Designing a minibinder against a Mycobacteriaceae toxin-antitoxin protein

The target, a protein or domain from a Mycobacteriaceae toxin-antitoxin system: MPQPHKGDRHKIPVRPVDRVYRKLEEMRIEAGVSSMSQYMSDVLAIWAGMPELARELNQEVLQISA

The starting minibinder: SKKEEALMEKLADRIDEIIANGSPDEAEAIANRIVSLFKKYGASATMVLMLGMVAIATIREHFGPRISPDNMRIATRLLRDYYLEVAAREQ

Computed backbone of the complex, before any changes:
Amino acid sequence: MPQPHKGDRHKIPVRPVDRVYRKLEEMRIEAGVSSMSQYMSDVLAIWAGMPELARELNQEVLQISA
Amino acid sequence: SKKEEALMEKLADRIDEIIANGSPDEAEAIANRIVSLFKKYGASATMVLMLGMVAIATIREHFGPRISPDNMRIATRLLRDYYLEVAAREQ
Repeated sequence: MPQPHKGDRHKIPVRPVDRVYRKLEEMRIEAGVSSMSQYMSDVLAIWAGMPELARELNQEVLQISA
Repeated sequence: SKKEEALMEKLADRIDEIIANGSPDEAEAIANRIVSLFKKYGASATMVLMLGMVAIATIREHFGPRISPDNMRIATRLLRDYYLEVAAREQ
């Protein structure tokens, strides 16, 4: 049974303070994305203009498409 | 680092203040003030991404139905555009 990868896919260069992290976690849960790693990766893809690379996050949820 | 954590905390506080003192009819002004804050303190692309996402959610939650979808899109676009600018500079 494979175990989740440790942190090498979670390359956030700046460590968020607890309240910022908790808010991002709330946003992840509301969006239905399975992990913070996946959420941040999907957001990055959307903000970079490549929403087709987001695996779980819907661009409309972020209201960036306008 | 402790310096980065302190900066993120300060910026998060300042962003909350900008939103609390803003008007839902002036979402562009709110977003521009947040961008100016990022510029003033030299926020990294990662910091802009994280705090920008939280700011967008905070704007929506603070104003609720008082802020239009179009105004949310304007604010989001300004923050994303600044992220892209910083990310390109860091390349």

Every structure and effect described here is a computed prediction, and none has been confirmed by experiment.

1. The first mutant is R80→V, on binder helix 4, where the arginine lies against target W47 and hydrogen bonds to its backbone. Predicted binding is essentially unchanged, so the starting design stays. Valine gives up the hydrogen bond but still touches W47, and binder L49 gains a contact with target M40. The bond appears to be dispensable.

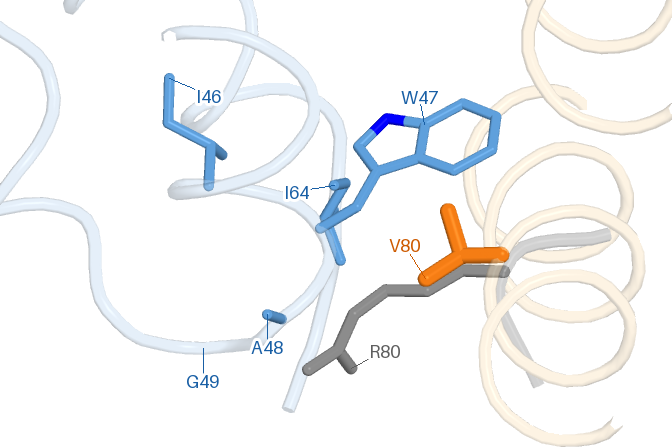
R80→V near target I46, W47 and A48, with the old side chain in gray, the new one in orange and target residues in blue. Here and below, any dashes link polar atoms that lie close in one sampled model; the text follows the consensus of the predictions, so the two can differ.

2. D16→E lengthens an acidic side chain on binder helix 1 that only grazes target R19. The mutant comes out about level in the prediction and is set aside. Glutamate reaches far enough to form a salt bridge with R19, and binder M53 picks up target L62. Charge pairs compete with water, which may explain why the new bridge brings no clear gain.

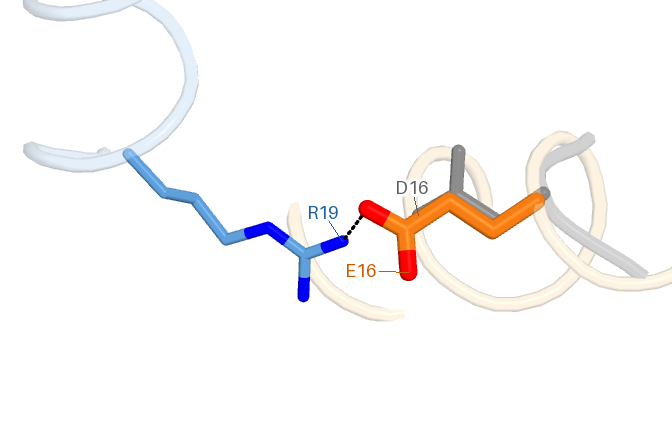
D16→E beside target R19.

3. V54→I adds one carbon to a residue on binder helix 3 that rests on target K23 and L24. Predicted binding is stronger, and this becomes the best design so far. Isoleucine keeps both contacts and also reaches target V20. It probably fills the nonpolar space more completely while preserving valine's branched shape.

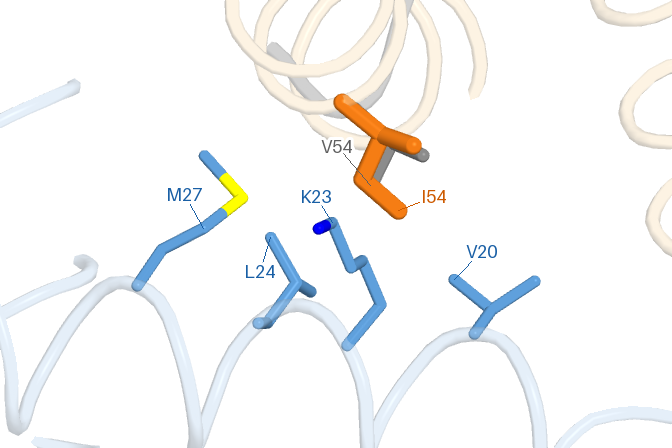
V54→I among target V20, K23, L24 and M27.

4. M8→V replaces a methionine on binder helix 1 that touches target V17 and V20. Predicted binding is much weaker than for the best design so far, so M8 stays. Valine still meets V20 but loses V17. A short, branched side chain seems a poor substitute for one that can stretch and bend along this surface.

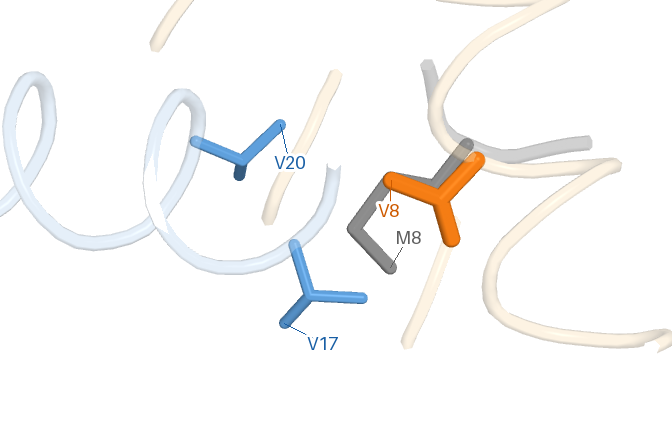
M8→V with target V17 and V20.

5. L84→R puts a charged residue on binder helix 4, where leucine contacts target A48. The edit is expected to enhance affinity and is carried forward with I54. Arginine lies against target W47 and hydrogen bonds to the backbone of I46 and W47, while binder L79 also settles onto W47. Carbonyl groups near the end of a helix often lack partners, so this end of a target helix probably suits a long hydrogen bond donor.

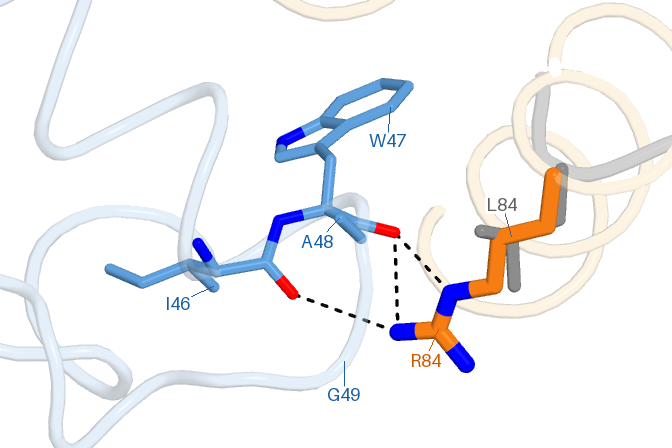
L84→R near target I46, W47, A48 and G49.

6. D13→T + D16→E alters two acids on binder helix 1. D13 forms a salt bridge with target R19, whereas D16 now has no lasting contact. The predicted effect is negative, and neither edit is kept. T13 hydrogen bonds to R19, but E16 hardly reaches it. Binder E9 trades its contact with target P16 for a backbone hydrogen bond with R19, and binder R84 loses its bond to target I46. The cost cannot be assigned to either edit alone.

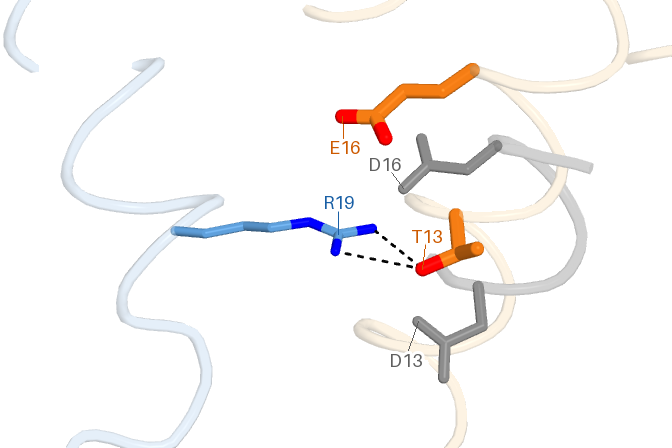
D13→T + D16→E beside target R19.

7. D13→T + T46→S changes the same partner of target R19, along with a threonine on binder helix 3 that makes no consistent contact. This mutant comes out behind in the prediction and is dropped. T13 again hydrogen bonds to R19, and S46 touches target P13. Other contacts shift around target V14, P16 and R19, and the bond from binder R84 to target I46 disappears again. The added contacts apparently do not offset those lost.

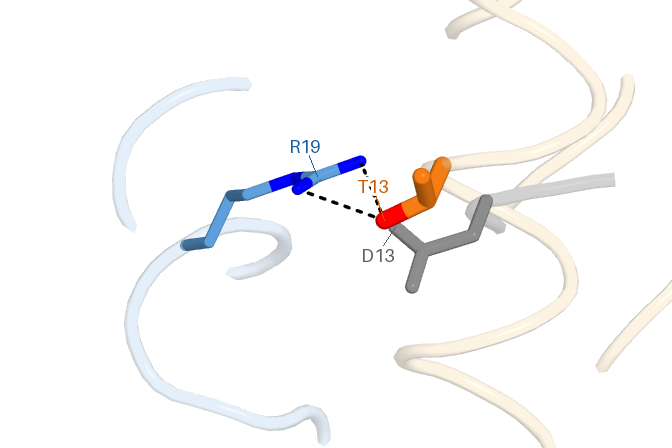
D13→T, from the mutant that also carries T46→S, beside target R19.

8. A57→Y + Y83→A enlarges one binder residue and shrinks another. A57, on helix 3, sits against target M27, and Y83, on helix 4, covers target L44 and W47. Predicted binding is greatly reduced, and the pair is discarded. The binder cannot be placed reliably, so its new contacts are unknown. Crowding at position 57 and loss of the ring at 83 are both plausible causes.

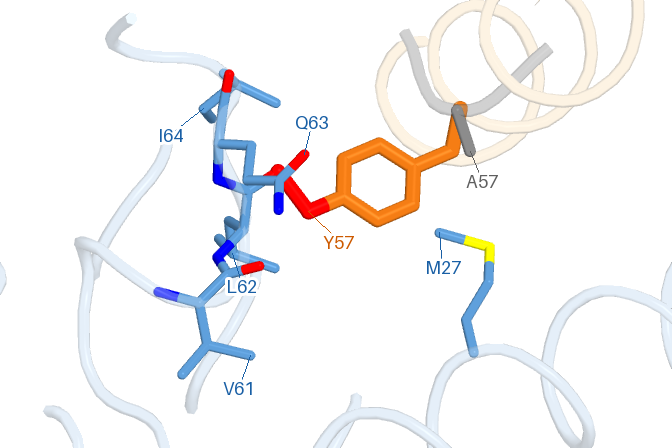
A57→Y with target M27, V61, L62, Q63 and I64.

9. D13→T now appears alone, replacing the binder aspartate that pairs with target R19. Predicted binding is about unchanged, and D13 is retained. Threonine's hydrogen bond to R19 seems an adequate substitute for the salt bridge. The setbacks in mutants 6 and 7 therefore probably involve the accompanying edits or the combinations.

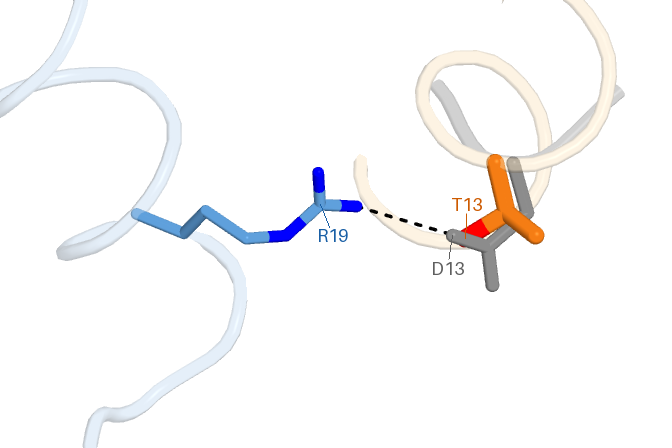
D13→T alone, beside target R19.

10. M8→A + M72→H replaces two binder methionines. M8 rests on target V20, and M72, on helix 4, only brushes target Q63. The pair is expected to reduce affinity sharply and is not adopted. No dependable bound arrangement emerges. Shortening M8 is the likelier cause, given mutant 4, although a contribution from the histidine cannot be excluded.

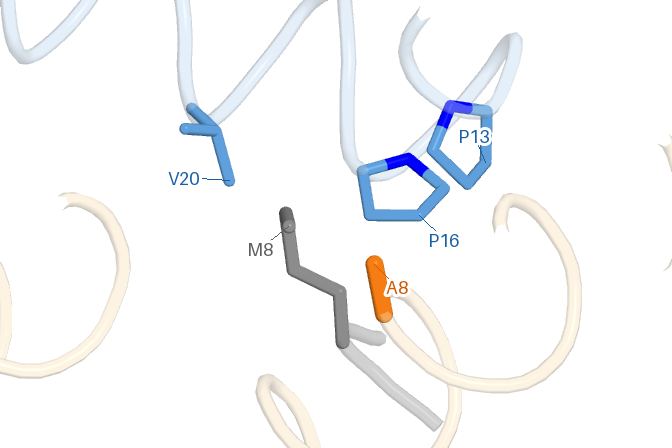
M8→A with target P13, P16 and V20.

11. M50→L + T76→N edits binder helices 3 and 4, where M50 touches target L24 and T76 touches target Q63. Predicted binding is weaker, so both original residues stay. L50 contacts target M40 instead of L24, while N76 hydrogen bonds to the Q63 backbone and meets target I64. Binder I56 also loses target W47. Disturbed nonpolar packing may outweigh the new bond, though the two edits are not tested separately.

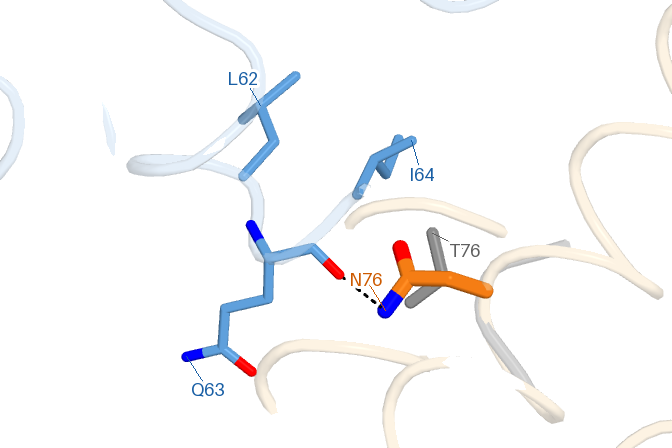
T76→N near target L62, Q63 and I64.

12. I56→T puts a smaller, polar residue on binder helix 3, where isoleucine leans on target W47. The predicted effect is negative, and I56 is kept. Threonine has no persistent target contact, and binder R84 loses its hydrogen bond to target I46. The tryptophan ring probably favors a larger nonpolar neighbor here.

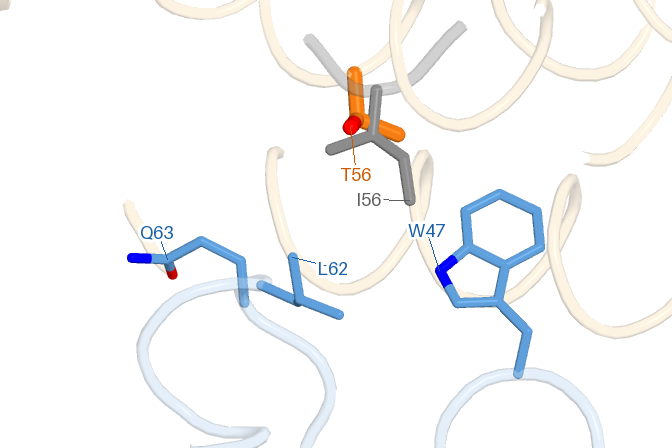
I56→T with target W47, L62 and Q63.

13. A57→V + E61→H changes neighboring turns of binder helix 3. A57 contacts target M27, and E61 forms a salt bridge with target K23. The mutant comes out far behind in the prediction and is dropped. Its placement is too uncertain for contacts to be read. Histidine cannot supply the negative charge, and valine may crowd M27. Both mutants that enlarge A57 fare badly, but each carries a second edit, so a size limit remains an inference.

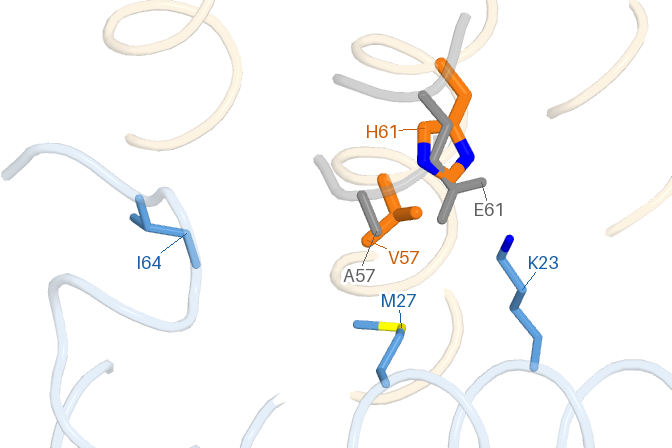
A57→V + E61→H with target K23, M27 and I64.

14. L51→F + R80→E changes a leucine on binder helix 3 that skims target V20 and reverses the charge of a residue lying on target W47. The predicted effect is roughly neutral, leaving the best design so far in place. F51 settles against V20, and E80 still touches W47. Binder M50 also gains V20, but binder M8 and I54 lose it, so the packing seems merely redistributed. Position 80 appears tolerant of either charge.

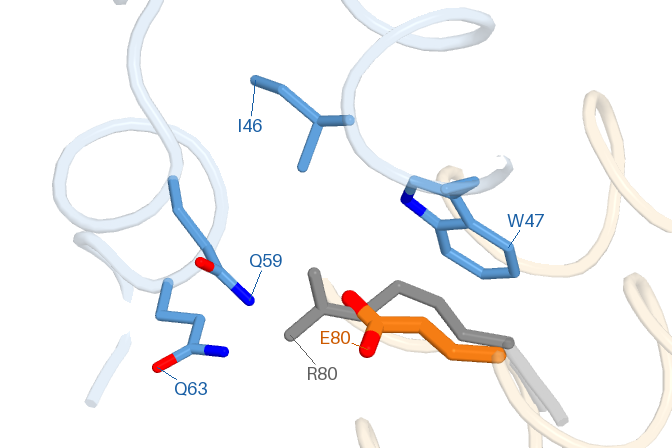
R80→E near target I46, W47, Q59 and Q63.

15. M53→L + I54→L makes two conservative substitutions on binder helix 3. M53 reaches target L24, M27, Y39, M40, V43 and W47, while I54 touches target V20, K23 and L24. Predicted binding is far weaker, and neither edit survives. L53 loses Y39 and M40, and L54 keeps only K23. Leucine probably lacks methionine's reach at one site and isoleucine's shape at the other, although their shares of the loss are unknown.

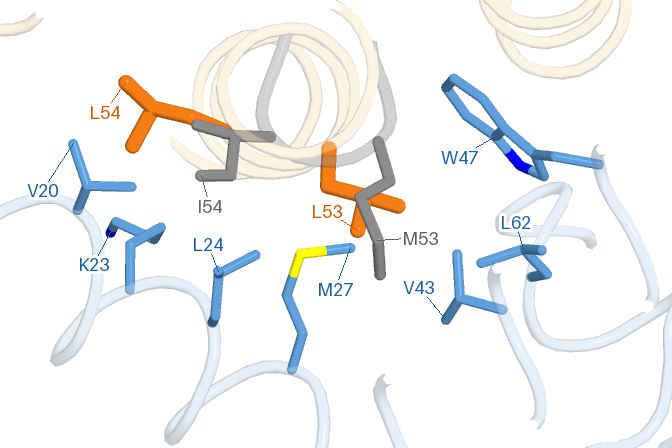
M53→L + I54→L among target V20, K23, L24, M27, V43 and W47.

16. T46→S + R80→V combines two edits seen earlier. Binder T46 has no stable target contact, and binder R80 lies against target W47. Predicted binding is improved, and both edits join I54 and R84 in the best design so far. S46 still has no stable contact, V80 keeps W47, and binder M8 takes over from binder E9 against target P16. These small shifts do not clearly explain the gain. Neither edit can take sole credit, since R80→V was tested alone only in the starting design, where it was neutral.

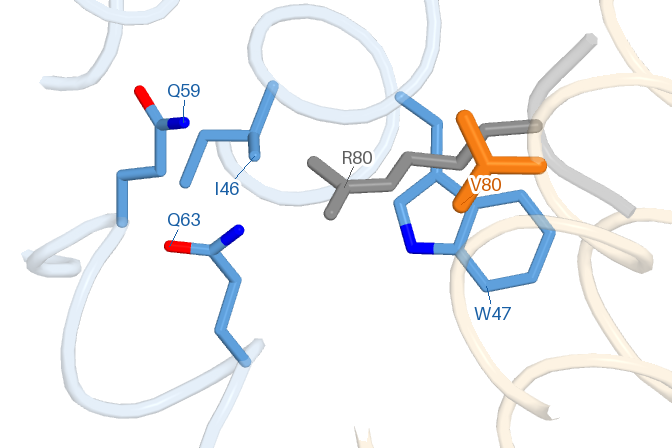
R80→V near target I46, W47, Q59 and Q63.

17. R60→L makes a position on binder helix 3 nonpolar, replacing an arginine that scarcely meets target Q63. The edit is expected to reduce affinity greatly, so R60 stays. Leucine contacts target V61 and L62, while binder M53 loses target M40. Engaging the target's C-terminal stretch may come at the expense of the central fit around M53.

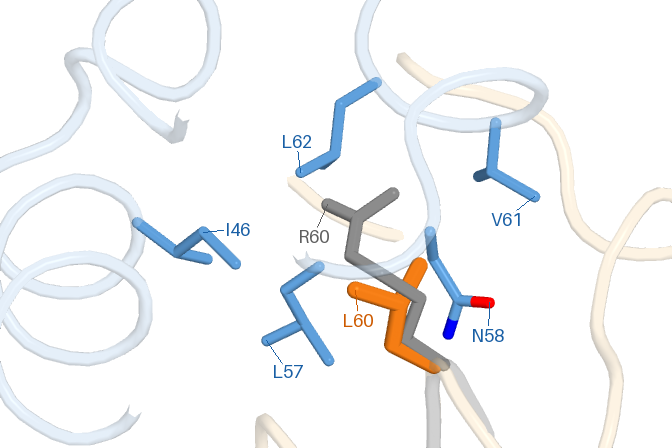
R60→L, with the old binder laid onto the new pose, near target I46, L57, N58, V61 and L62.

18. V48→F + L51→M alters two residues on binder helix 3 that make only glancing contact, V48 with target W47 and L51 with target V20. The predicted effect is strongly negative, and the pair is set aside. M51 lies against V20, but F48 finds no steady partner, and binder L79 loses W47. The bulky ring may disturb the binder's own helix packing, though the contacts do not establish the cause.

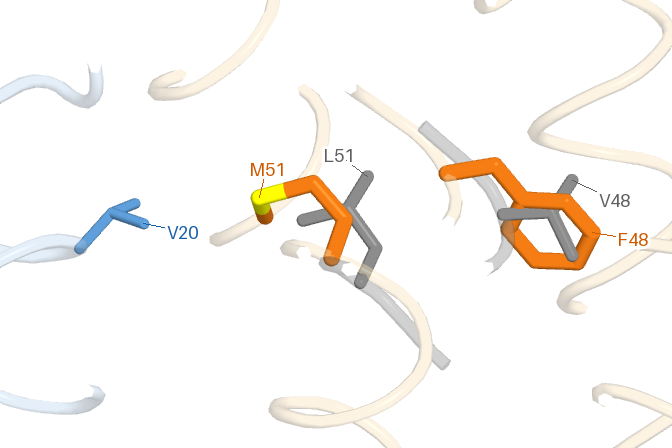
V48→F + L51→M with target V20.

19. L79→Y introduces an aromatic ring on binder helix 4, where leucine touches target W47. Predicted binding is reduced, and L79 is retained. Tyrosine keeps the W47 contact, and binder M8 gains target V17. Binder M53, however, loses target L24, Y39 and M40 while picking up L62. The larger side chain probably shifts the interface enough to draw M53 partly out of its pocket.

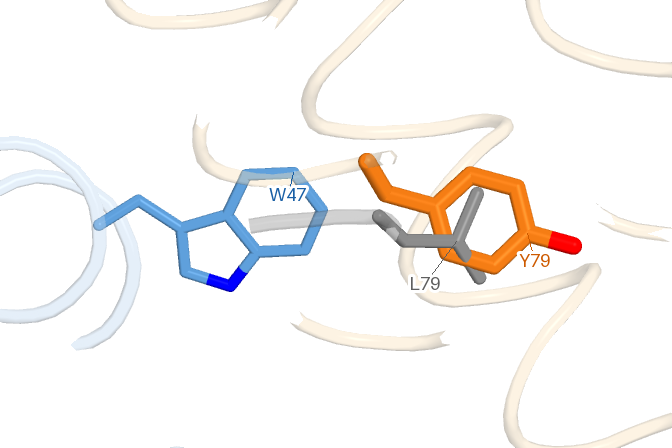
L79→Y beside target W47.

The best design overall is mutant 16, which carries T46→S + V54→I + R80→V + L84→R. Its predicted binding is much stronger than that of the starting design, and its interface is modelled with confidence.

The final sequence: SKKEEALMEKLADRIDEIIANGSPDEAEAIANRIVSLFKKYGASASMVLMLGMIAIATIREHFGPRISPDNMRIATRLLVDYYREVAAREQ

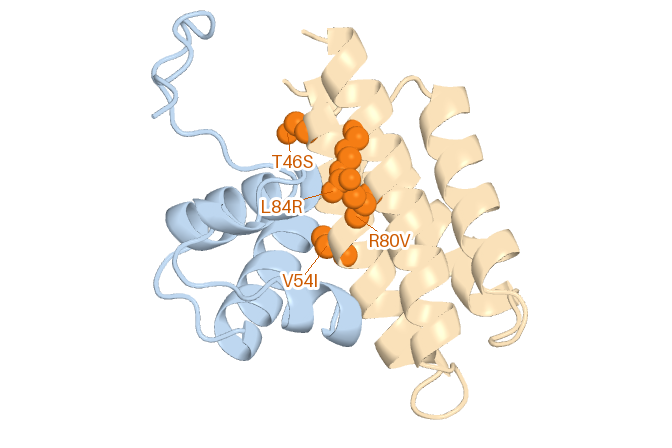
The whole final complex, with the target in pale blue, the binder in pale orange and the side chains that differ from the start as orange spheres.

The predictions favor a closely fitted nonpolar center on binder helix 3. A long, flexible methionine at 53 reaches among target L24, M27, Y39, M40 and V43, and isoleucine at 54 spans target V20, K23 and L24. Binder M50 and the small A57 flank them, although these were changed only alongside other edits. On helix 1, binder M8 covers target P16 and V20 and appears to need its length.

Around target W47, the favored binder has aliphatic side chains at L49, I56 and L79, an aromatic ring at Y83, and an arginine at 84 that hydrogen bonds to the target backbone. Binder position 80 is more permissive. Acidic residues complete the modelled interface, with binder E9, D13 and D16 pairing with target R19 and binder E61 with target K23, though a neutral hydrogen bonding residue can serve at 13.

The predictions argue against shortening binder M8, making I56 small and polar, enlarging L79, or replacing R60 with leucine. Paired edits also suggest caution with extra bulk at binder positions 48 and 57 and with leucine at 53 and 54. New contacts at the edge are not expected to help when they loosen the packing around binder M53 or target W47.